A tryptophan sits in a loop of pyridoxamine 5'-phosphate oxidase from Crossiella, our target, at a site that mixes aromatic and positively charged side chains. The binder is a nanobody. All structures and binding effects here are computational predictions, with nothing measured experimentally.

Target sequence: MPMPVQDRIEFLAAPRVAILAVTRENRGPLAVPVWYDFRDGEVLVWTRSSSRKALLIRKAGRFTLAVQHPEPPYGYVTVEGPVTTWQPDPARADLVRLTTRYLPADAAARFVDNTRTPDAVLLGMRPESWISGSPAS

Starting nanobody: ELQLVESGGGLVQAGGSLTVSCAASGRTISTYDMGWSRQAPGKERELVAVITFLGSTNYADTVKGRFTISRDNAKNTLYLQMNSLKPEDTAMYYCAARFPPIDDNTYWGQGTQVTVSG

The two are predicted to dock like this:
């Protein structure tokens, strides 16, 4: 059962660990867990430009992001679309905002300062395709 | 870049105990999921223990109750305490670090040899 439009937007907006998927030539897609933010209709992912996901996304120009509720009642949202933002050396505040979805604010600031690299990149994707499901009750 | 160096391996008798260490440099380990893997001669590398950056641990069934993974953030060092050692625990022990949500590379050390005799 597809979710109503508002419900799938709210589902995606919650701070869930997502699976990012991106095509590979002559293989199944790369699929890896990511932290993300959802802001102004755009999915944002912080990674390194040298990561496998970033190299593949640069080539494909698109990626898929899937999130789920891991316990009953199960639900999921999957979005796919073009990369709309590729921002090297992203602002600290943007990384802290994303990370604060997953960690308390003081821990998130320390995490960003300890984890970011000179090749950090913030990737943005604007969803074109939505797939969602939840069990009927 | 994150670099990992294992130490503390050696020869130990069956039933004995040993601690191996993994010193990290270039970055703090406090933000990484860390783990130990081992490889015996002629066998594939196998995962032994994992500690997440939030402190959750998981162990291979073959070592549960005998091995303990821990980290010391002040020393930027990961540990594996190995008790009740068996000849089957003989292997090269490798430290690894990963945090796929940000960086999907895996960083490996060079390994330290543990040999259990008798």
């Amino acid at each position: 059962m597809p979710m109503p439009v508002q419900d799938r937007i709210e589902f995606l907006a919650a701070p869930r660990v997502a699976i990012l998927a991106v095509t590979r030539e002559n293989r199944g897609p790369l699929a890896v867990p990511v932290w993300y933010d959802f802001r102004d209709g755009e999915v944002l992912v912080w990674t390194r430009s040298s990561s496998r996901k970033a190299l593949l996304i640069r080539k494909a120009g698109r990626f898929t992001l899937a999130v789920q509720h891991p316990e009953p009642p199960y639900g999921y949202v999957t979005v796919e679309g073009p990369v709309t933002t590729w921002q090297p050396d992203p602002a600290r505040a943007d990384l802290v905002r994303l990370t604060t979805r997953y960690l308390p604010a003081d821990a998130a600031a320390r995490f960003v300062d300890n984890t970011r690299t000179p090749d950090a990149v913030l990737l943005g994707m604007r969803p074109e395709s939505w797939i969602s499901g939840s069990p009927a009750s | 870049e994150l670099q990992l160096v294992e130490s503390g391996g050696g020869l130990v008798q069956a039933g004995g105990s040993l601690t191996v260490s993994c010193a990290a440099s270039g970055r703090t380990i406090s933000t990484y999921d860390m783990g130990w893997s081992r490889q015996a001669p002629g066998k594939e590398r196998e995962l032994v223990a994992v500690i997440t950056f939030l402190g959750s641990t998981n162990y291979a069934d073959t070592v549960k109750g005998r091995f303990t993974i821990s980290r010391d953030n002040a020393k930027n060092t990961l540990y594996l305490q190995m008790n009740s050692l068996k000849p089957e625990d003989t292997a090269m022990y490798y430290c690894a670090a990963r945090f796929p949500p940000i960086d999907d590379n895996t960083y490996w050390g060079q390994g330290t040899q543990v040999t259990v005799s008798g």

Numbering runs sequentially along each chain rather than following an antibody scheme. Each step mutates the parent, meaning the best design so far.

## Step 1: R27S, P101M, I102S

Consider R27S, P101M and I102S together. Do they raise, lower, or preserve predicted binding? They lower it sharply.

In the parent, CDR1's R27 touches target T117, while CDR3's P101 rests on target V34 and W35, and I102 on target W46 and F111. Serine probably covers those rings poorly, but the variant has no reliable pose to check. The parent stays.

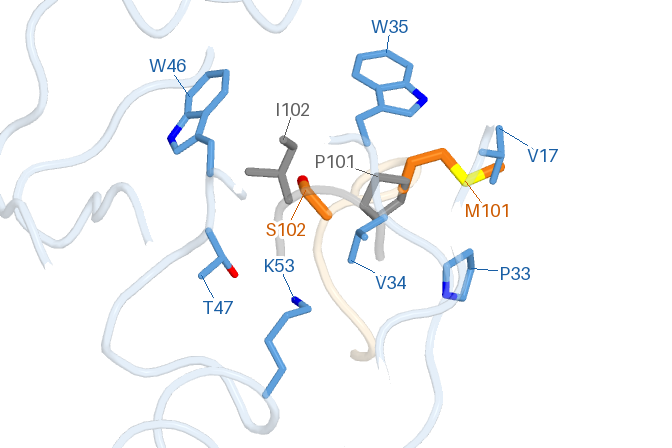
I102S and P101M near target V34, W35 and W46, with old side chains gray, new ones orange and target residues blue. Throughout, dashed lines are the polar contacts of just the one model drawn; the text goes by what most predictions agree on, which may be fewer bonds.

## Step 2: T31S, P101V

Does the T31S, P101V variant improve predicted binding? No, it is a large regression and is dropped.

CDR1's T31 leans on target F111 and hydrogen-bonds to target T115. Serine lacks its methyl group, and valine lacks proline's backbone constraint. Either loss could explain why the modelled complex becomes uncertain.

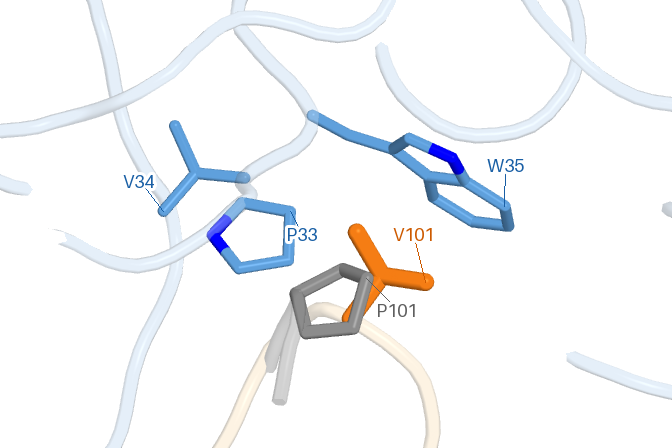
P101V with target P33, V34 and W35.

## Step 3: T31Q, L54V

Is T31Q with L54V enhancing, neutral, or detrimental for computed affinity? Strongly detrimental, so the parent stands.

CDR2's L54 has no consistent target contact. Suspicion falls on the longer glutamine, which may not fit threonine's place, but the mutations are not separated and the new pose is unclear.

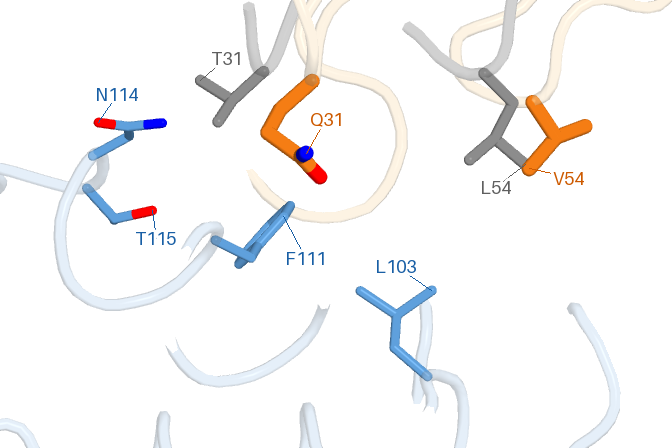
T31Q and L54V with target L103, F111, N114 and T115.

## Step 4: T31Q, F53S

Do T31Q and F53S make the nanobody bind better? No, it is predicted to bind far worse, and neither is kept.

CDR2's F53 lies against target W35 and F111. Serine cannot supply that broad nonpolar surface, although T31Q, shared with the previous step, could also be responsible.

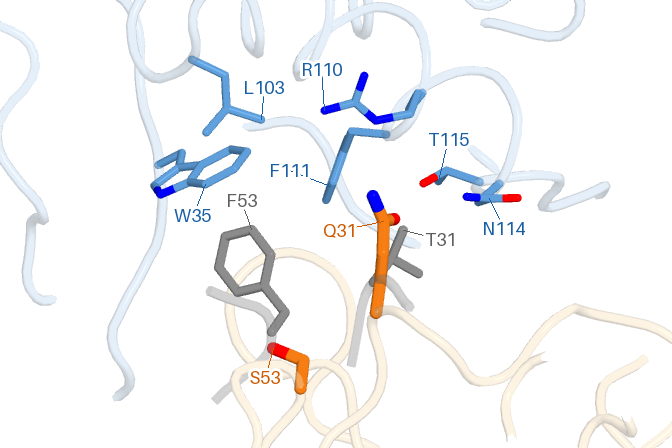
T31Q and F53S with target W35, F111 and T115.

## Step 5: R27L, I102H

Do R27L and I102H weaken predicted binding? Yes, greatly, and both are discarded.

Leucine removes a positive charge close to target R48, which looks helpful in principle. Histidine, however, puts a polar ring where isoleucine meets the target's aromatics. Without a dependable pose, that trade-off remains a guess.

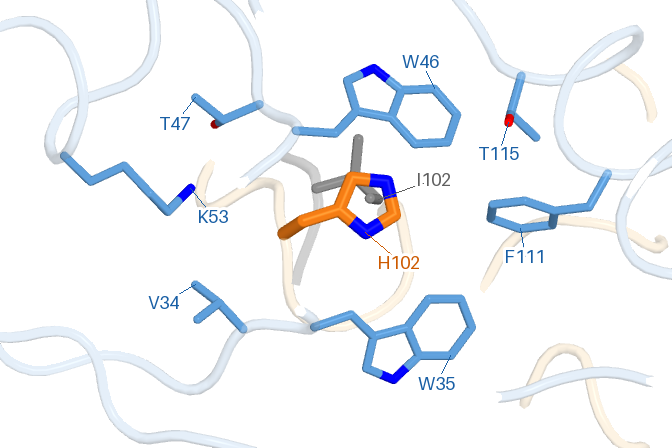
I102H with target W46, T47 and F111.

## Step 6: L54T, N58S

Consider L54T with N58S. Does modelled binding rise, fall, or hold? It falls steeply, leaving the parent in place.

Neither CDR2 residue touches the target steadily in the parent, so the contacts do not explain this result.

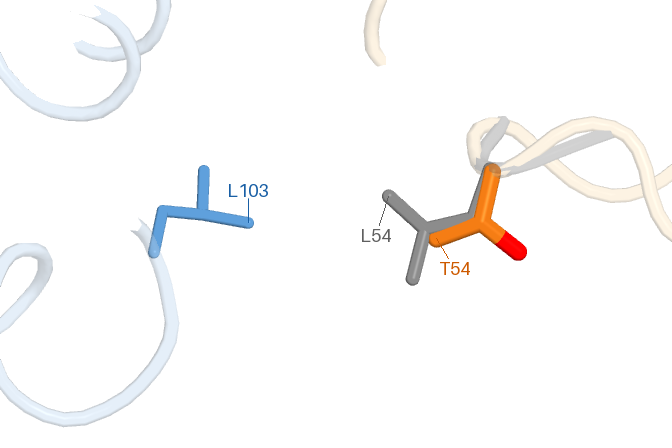
L54T near target L103, overlaid on the parent's pose.

## Step 7: F53R, F99W, I102V

Is the F53R, F99W, I102V variant an improvement? No, predicted binding regresses badly, and it is set aside.

CDR3's F99 shares target W35 and F111 with the binder's F53. Adding charge at 53, enlarging 99 and shortening 102 may disrupt this nonpolar cluster, though no one mutation can be blamed.

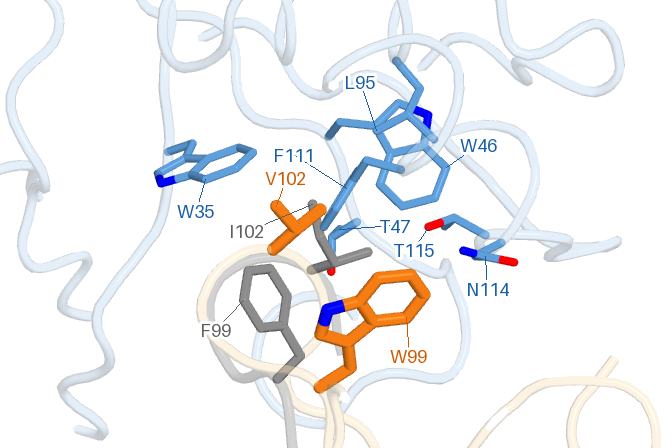
I102V and F99W with target W35, W46 and F111.

## Step 8: F53M, I102D

How would you classify F53M with I102D: enhancing, neutral, or detrimental? Highly detrimental to predicted affinity, so nothing carries forward.

Methionine stays nonpolar but gives up the ring. Aspartate could keep I102's backbone hydrogen bond to target T47, yet burying its charge against target W46 and F111 is probably costly.

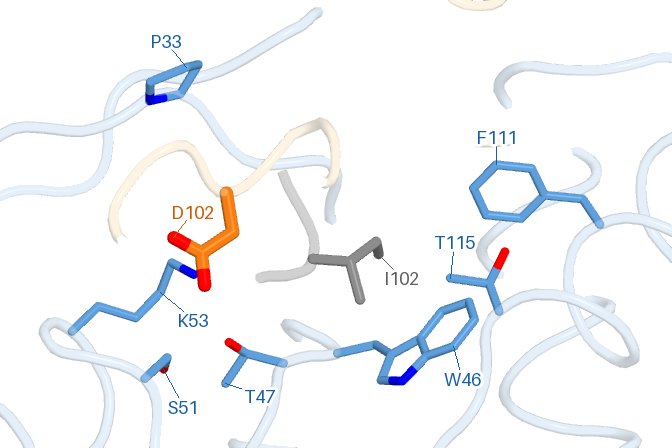
I102D with target W46, T47 and F111, overlaid on the parent's pose.

## Step 9: F99Y, D103R, D104N

Do F99Y, D103R and D104N help binding? No, the prediction is far worse, and the parent remains.

In the parent's CDR3, D103 forms a salt bridge with target R48, and D104 with target K53. Reversing one charge and erasing the other plausibly spoils the match to this basic patch. Tyrosine also adds a hydroxyl to the aromatic cluster.

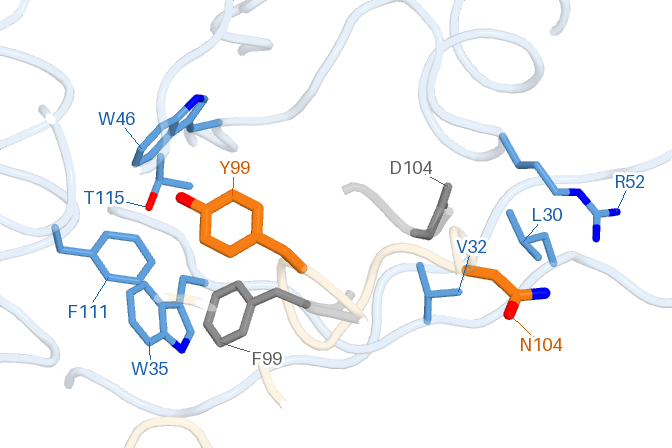
D104N and F99Y with target W35, R52 and F111, overlaid on the parent's pose.

## Step 10: F53N, P100S, D104E

Do F53N, P100S and D104E weaken computed binding? Yes, severely, so all are dropped.

Polar side chains replace the binder's F53 and its P100, which nestles against target P33. Glutamate keeps the charge but may be too long for D104's hydrogen bonds to the backbone of target R52 and K53.

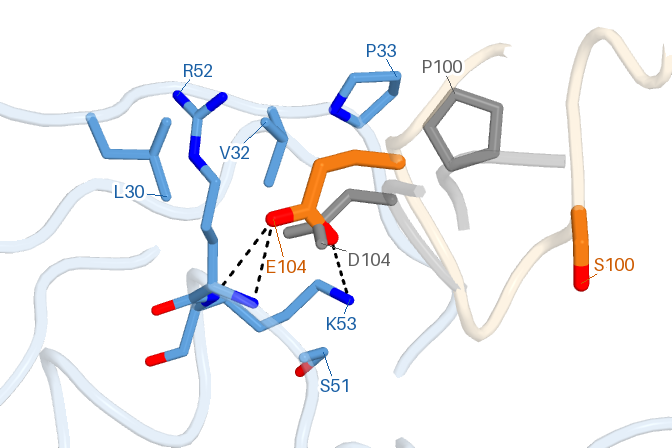
D104E and P100S with target P33, R52 and K53.

## Step 11: R27H, P101L, D104E

Consider R27H, P101L and D104E. Do they raise, lower, or preserve predicted binding? They lower it, and the parent is retained.

Histidine should ease repulsion from target R48, while leucine may loosen the loop at target V34 and W35. D104E appears again, with a milder loss, but different companions and an uncertain pose obscure its share.

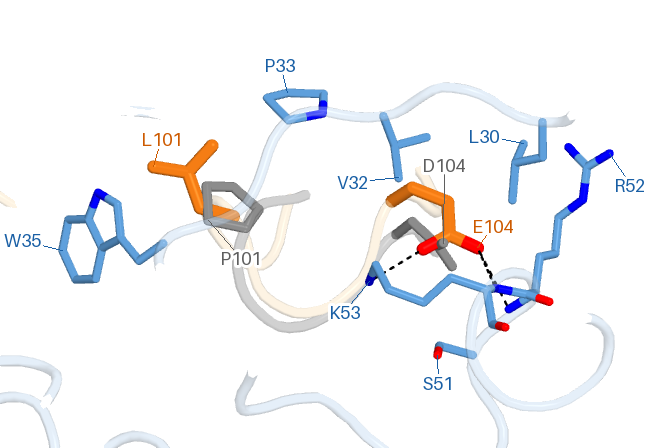
D104E and P101L with target W35, R52 and K53.

## Step 12: T31R, F53W, F99H

Does combining T31R, F53W and F99H improve modelled binding? No, it is a major regression and goes no further.

All three parent residues touch target F111. Two bulkier side chains and a more polar ring may fit poorly around it, though no trustworthy pose confirms this.

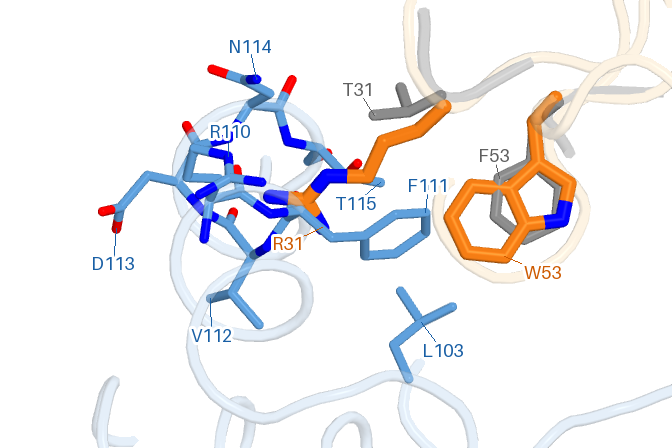
T31R and F53W with target L103, F111 and T115, overlaid on the parent's pose.

## Step 13: T28N, P100D, D104W

Are T28N, P100D and D104W enhancing, neutral, or detrimental together? Detrimental to expected affinity, so the parent holds.

CDR1's T28 only grazes target N114. The likelier costs lie in CDR3, where aspartate brings charge to nonpolar target P33 and tryptophan cannot form the salt bridge to target K53.

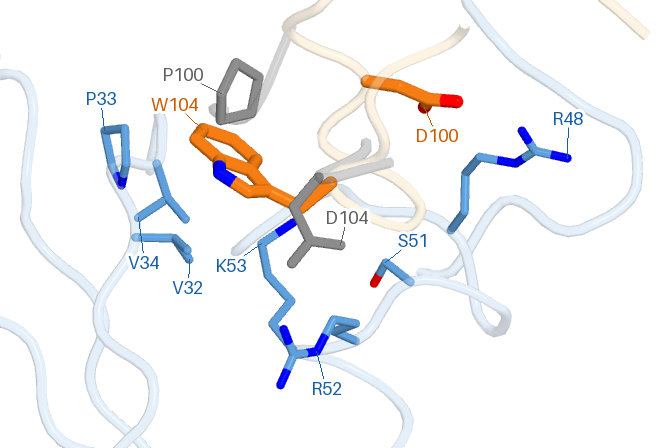
D104W and P100D with target P33, R52 and K53, overlaid on the parent's pose.

## Step 14: T28S, N105R

Do T28S and N105R make the nanobody bind better? Yes, predicted binding goes up, and this variant becomes the parent.

CDR3's N105 has no lasting target contact, whereas the longer R105 hydrogen-bonds to target S50, despite approaching the like charge of target R48. The binder's S28 loses the faint touch on target N114. Arginine's reach is a plausible cause, but neither mutation is tested alone.

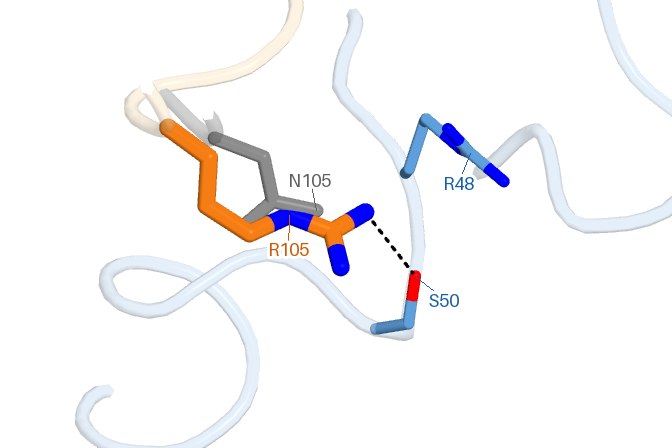
N105R with target R48 and S50.

## Step 15: S30P, F53W, D104N

Do S30P, F53W and D104N weaken predicted binding? Yes, by a wide margin, and none is kept.

This parent's D104 forms salt bridges with target R52 and K53, which neutral asparagine cannot do. Tryptophan may crowd F53's place, now against target L103 and F111. Proline could also distort CDR1 where S30 brushes target N114.

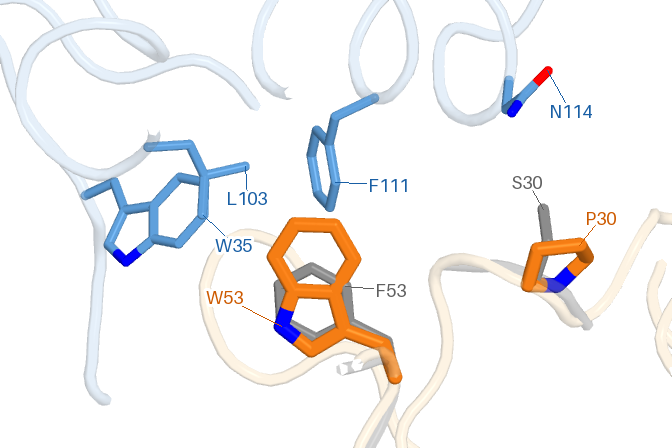
F53W and S30P with target L103, F111 and N114, overlaid on the parent's pose.

## Step 16: F99N, P100W, Y107V

Does the F99N, P100W, Y107V variant improve predicted binding? Yes, and all three mutations carry forward.

Where P100 meets only target P33, W100 spreads across target V17, P33, V34 and W35. N99 keeps target F111 but gives up W35, and V107 loses tyrosine's hydrogen bond to target R48.

Elsewhere, the binder's R27 gains hydrogen bonds to the backbone of target N114 and R116, and S28's backbone gains one to N114. The binder's T31, F53 and P101 lose their links to target T115, F111 and V34, respectively. Tryptophan's wider coverage may outweigh these losses, perhaps helped by a smaller neighbour at 99, but the credit belongs to the trio.

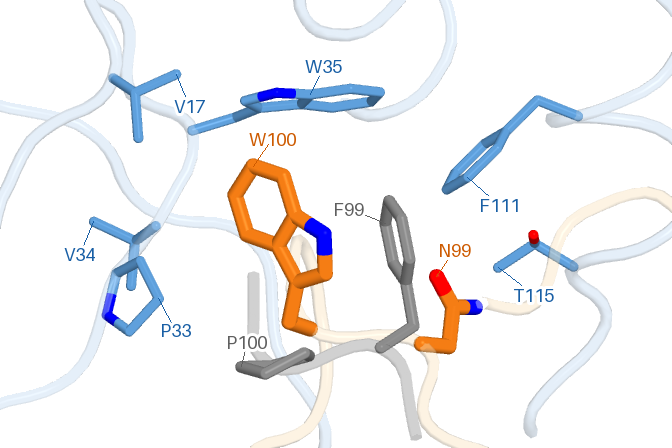
P100W and F99N with target V17, P33, V34, W35 and F111.

## What this target wants

The best design carries T28S, F99N, P100W, N105R and Y107V. It is predicted to bind far better than the start, with moderate confidence in its modelled interface.

Final nanobody: ELQLVESGGGLVQAGGSLTVSCAASGRSISTYDMGWSRQAPGKERELVAVITFLGSTNYADTVKGRFTISRDNAKNTLYLQMNSLKPEDTAMYYCAARNWPIDDRTVWGQGTQVTVSG

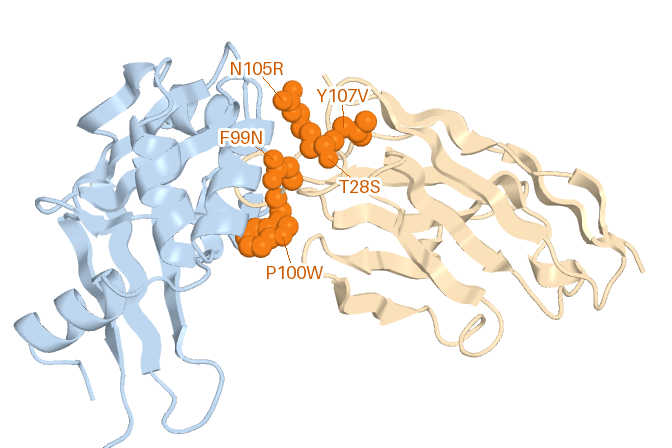
The final complex, with the target pale blue, the binder pale orange and side chains that differ from the start as orange spheres.

The predictions favor a CDR3 that matches both halves of the site. For the nonpolar half, they favor a broad aromatic at 100 over target V17 and P33 to W35, proline at 101, and isoleucine at 102 against target W46 and F111. Alongside W100, position 99 need not be aromatic.

For the basic half, they favor aspartates at 103 and 104, facing target R48, R52 and K53, plus a long hydrogen-bond donor at 105 that reaches target S50. Outside CDR3, the binder keeps E1 paired with target R48, T31 on target F111 and F53 on target L103, while R27 and S28 hydrogen-bond around target N114.

The predictions discourage polar or charged residues at 102, removing or lengthening the acid at 104, and replacing T31, F53 or P101. Because every mutation comes with others, each preference is an inference from combinations.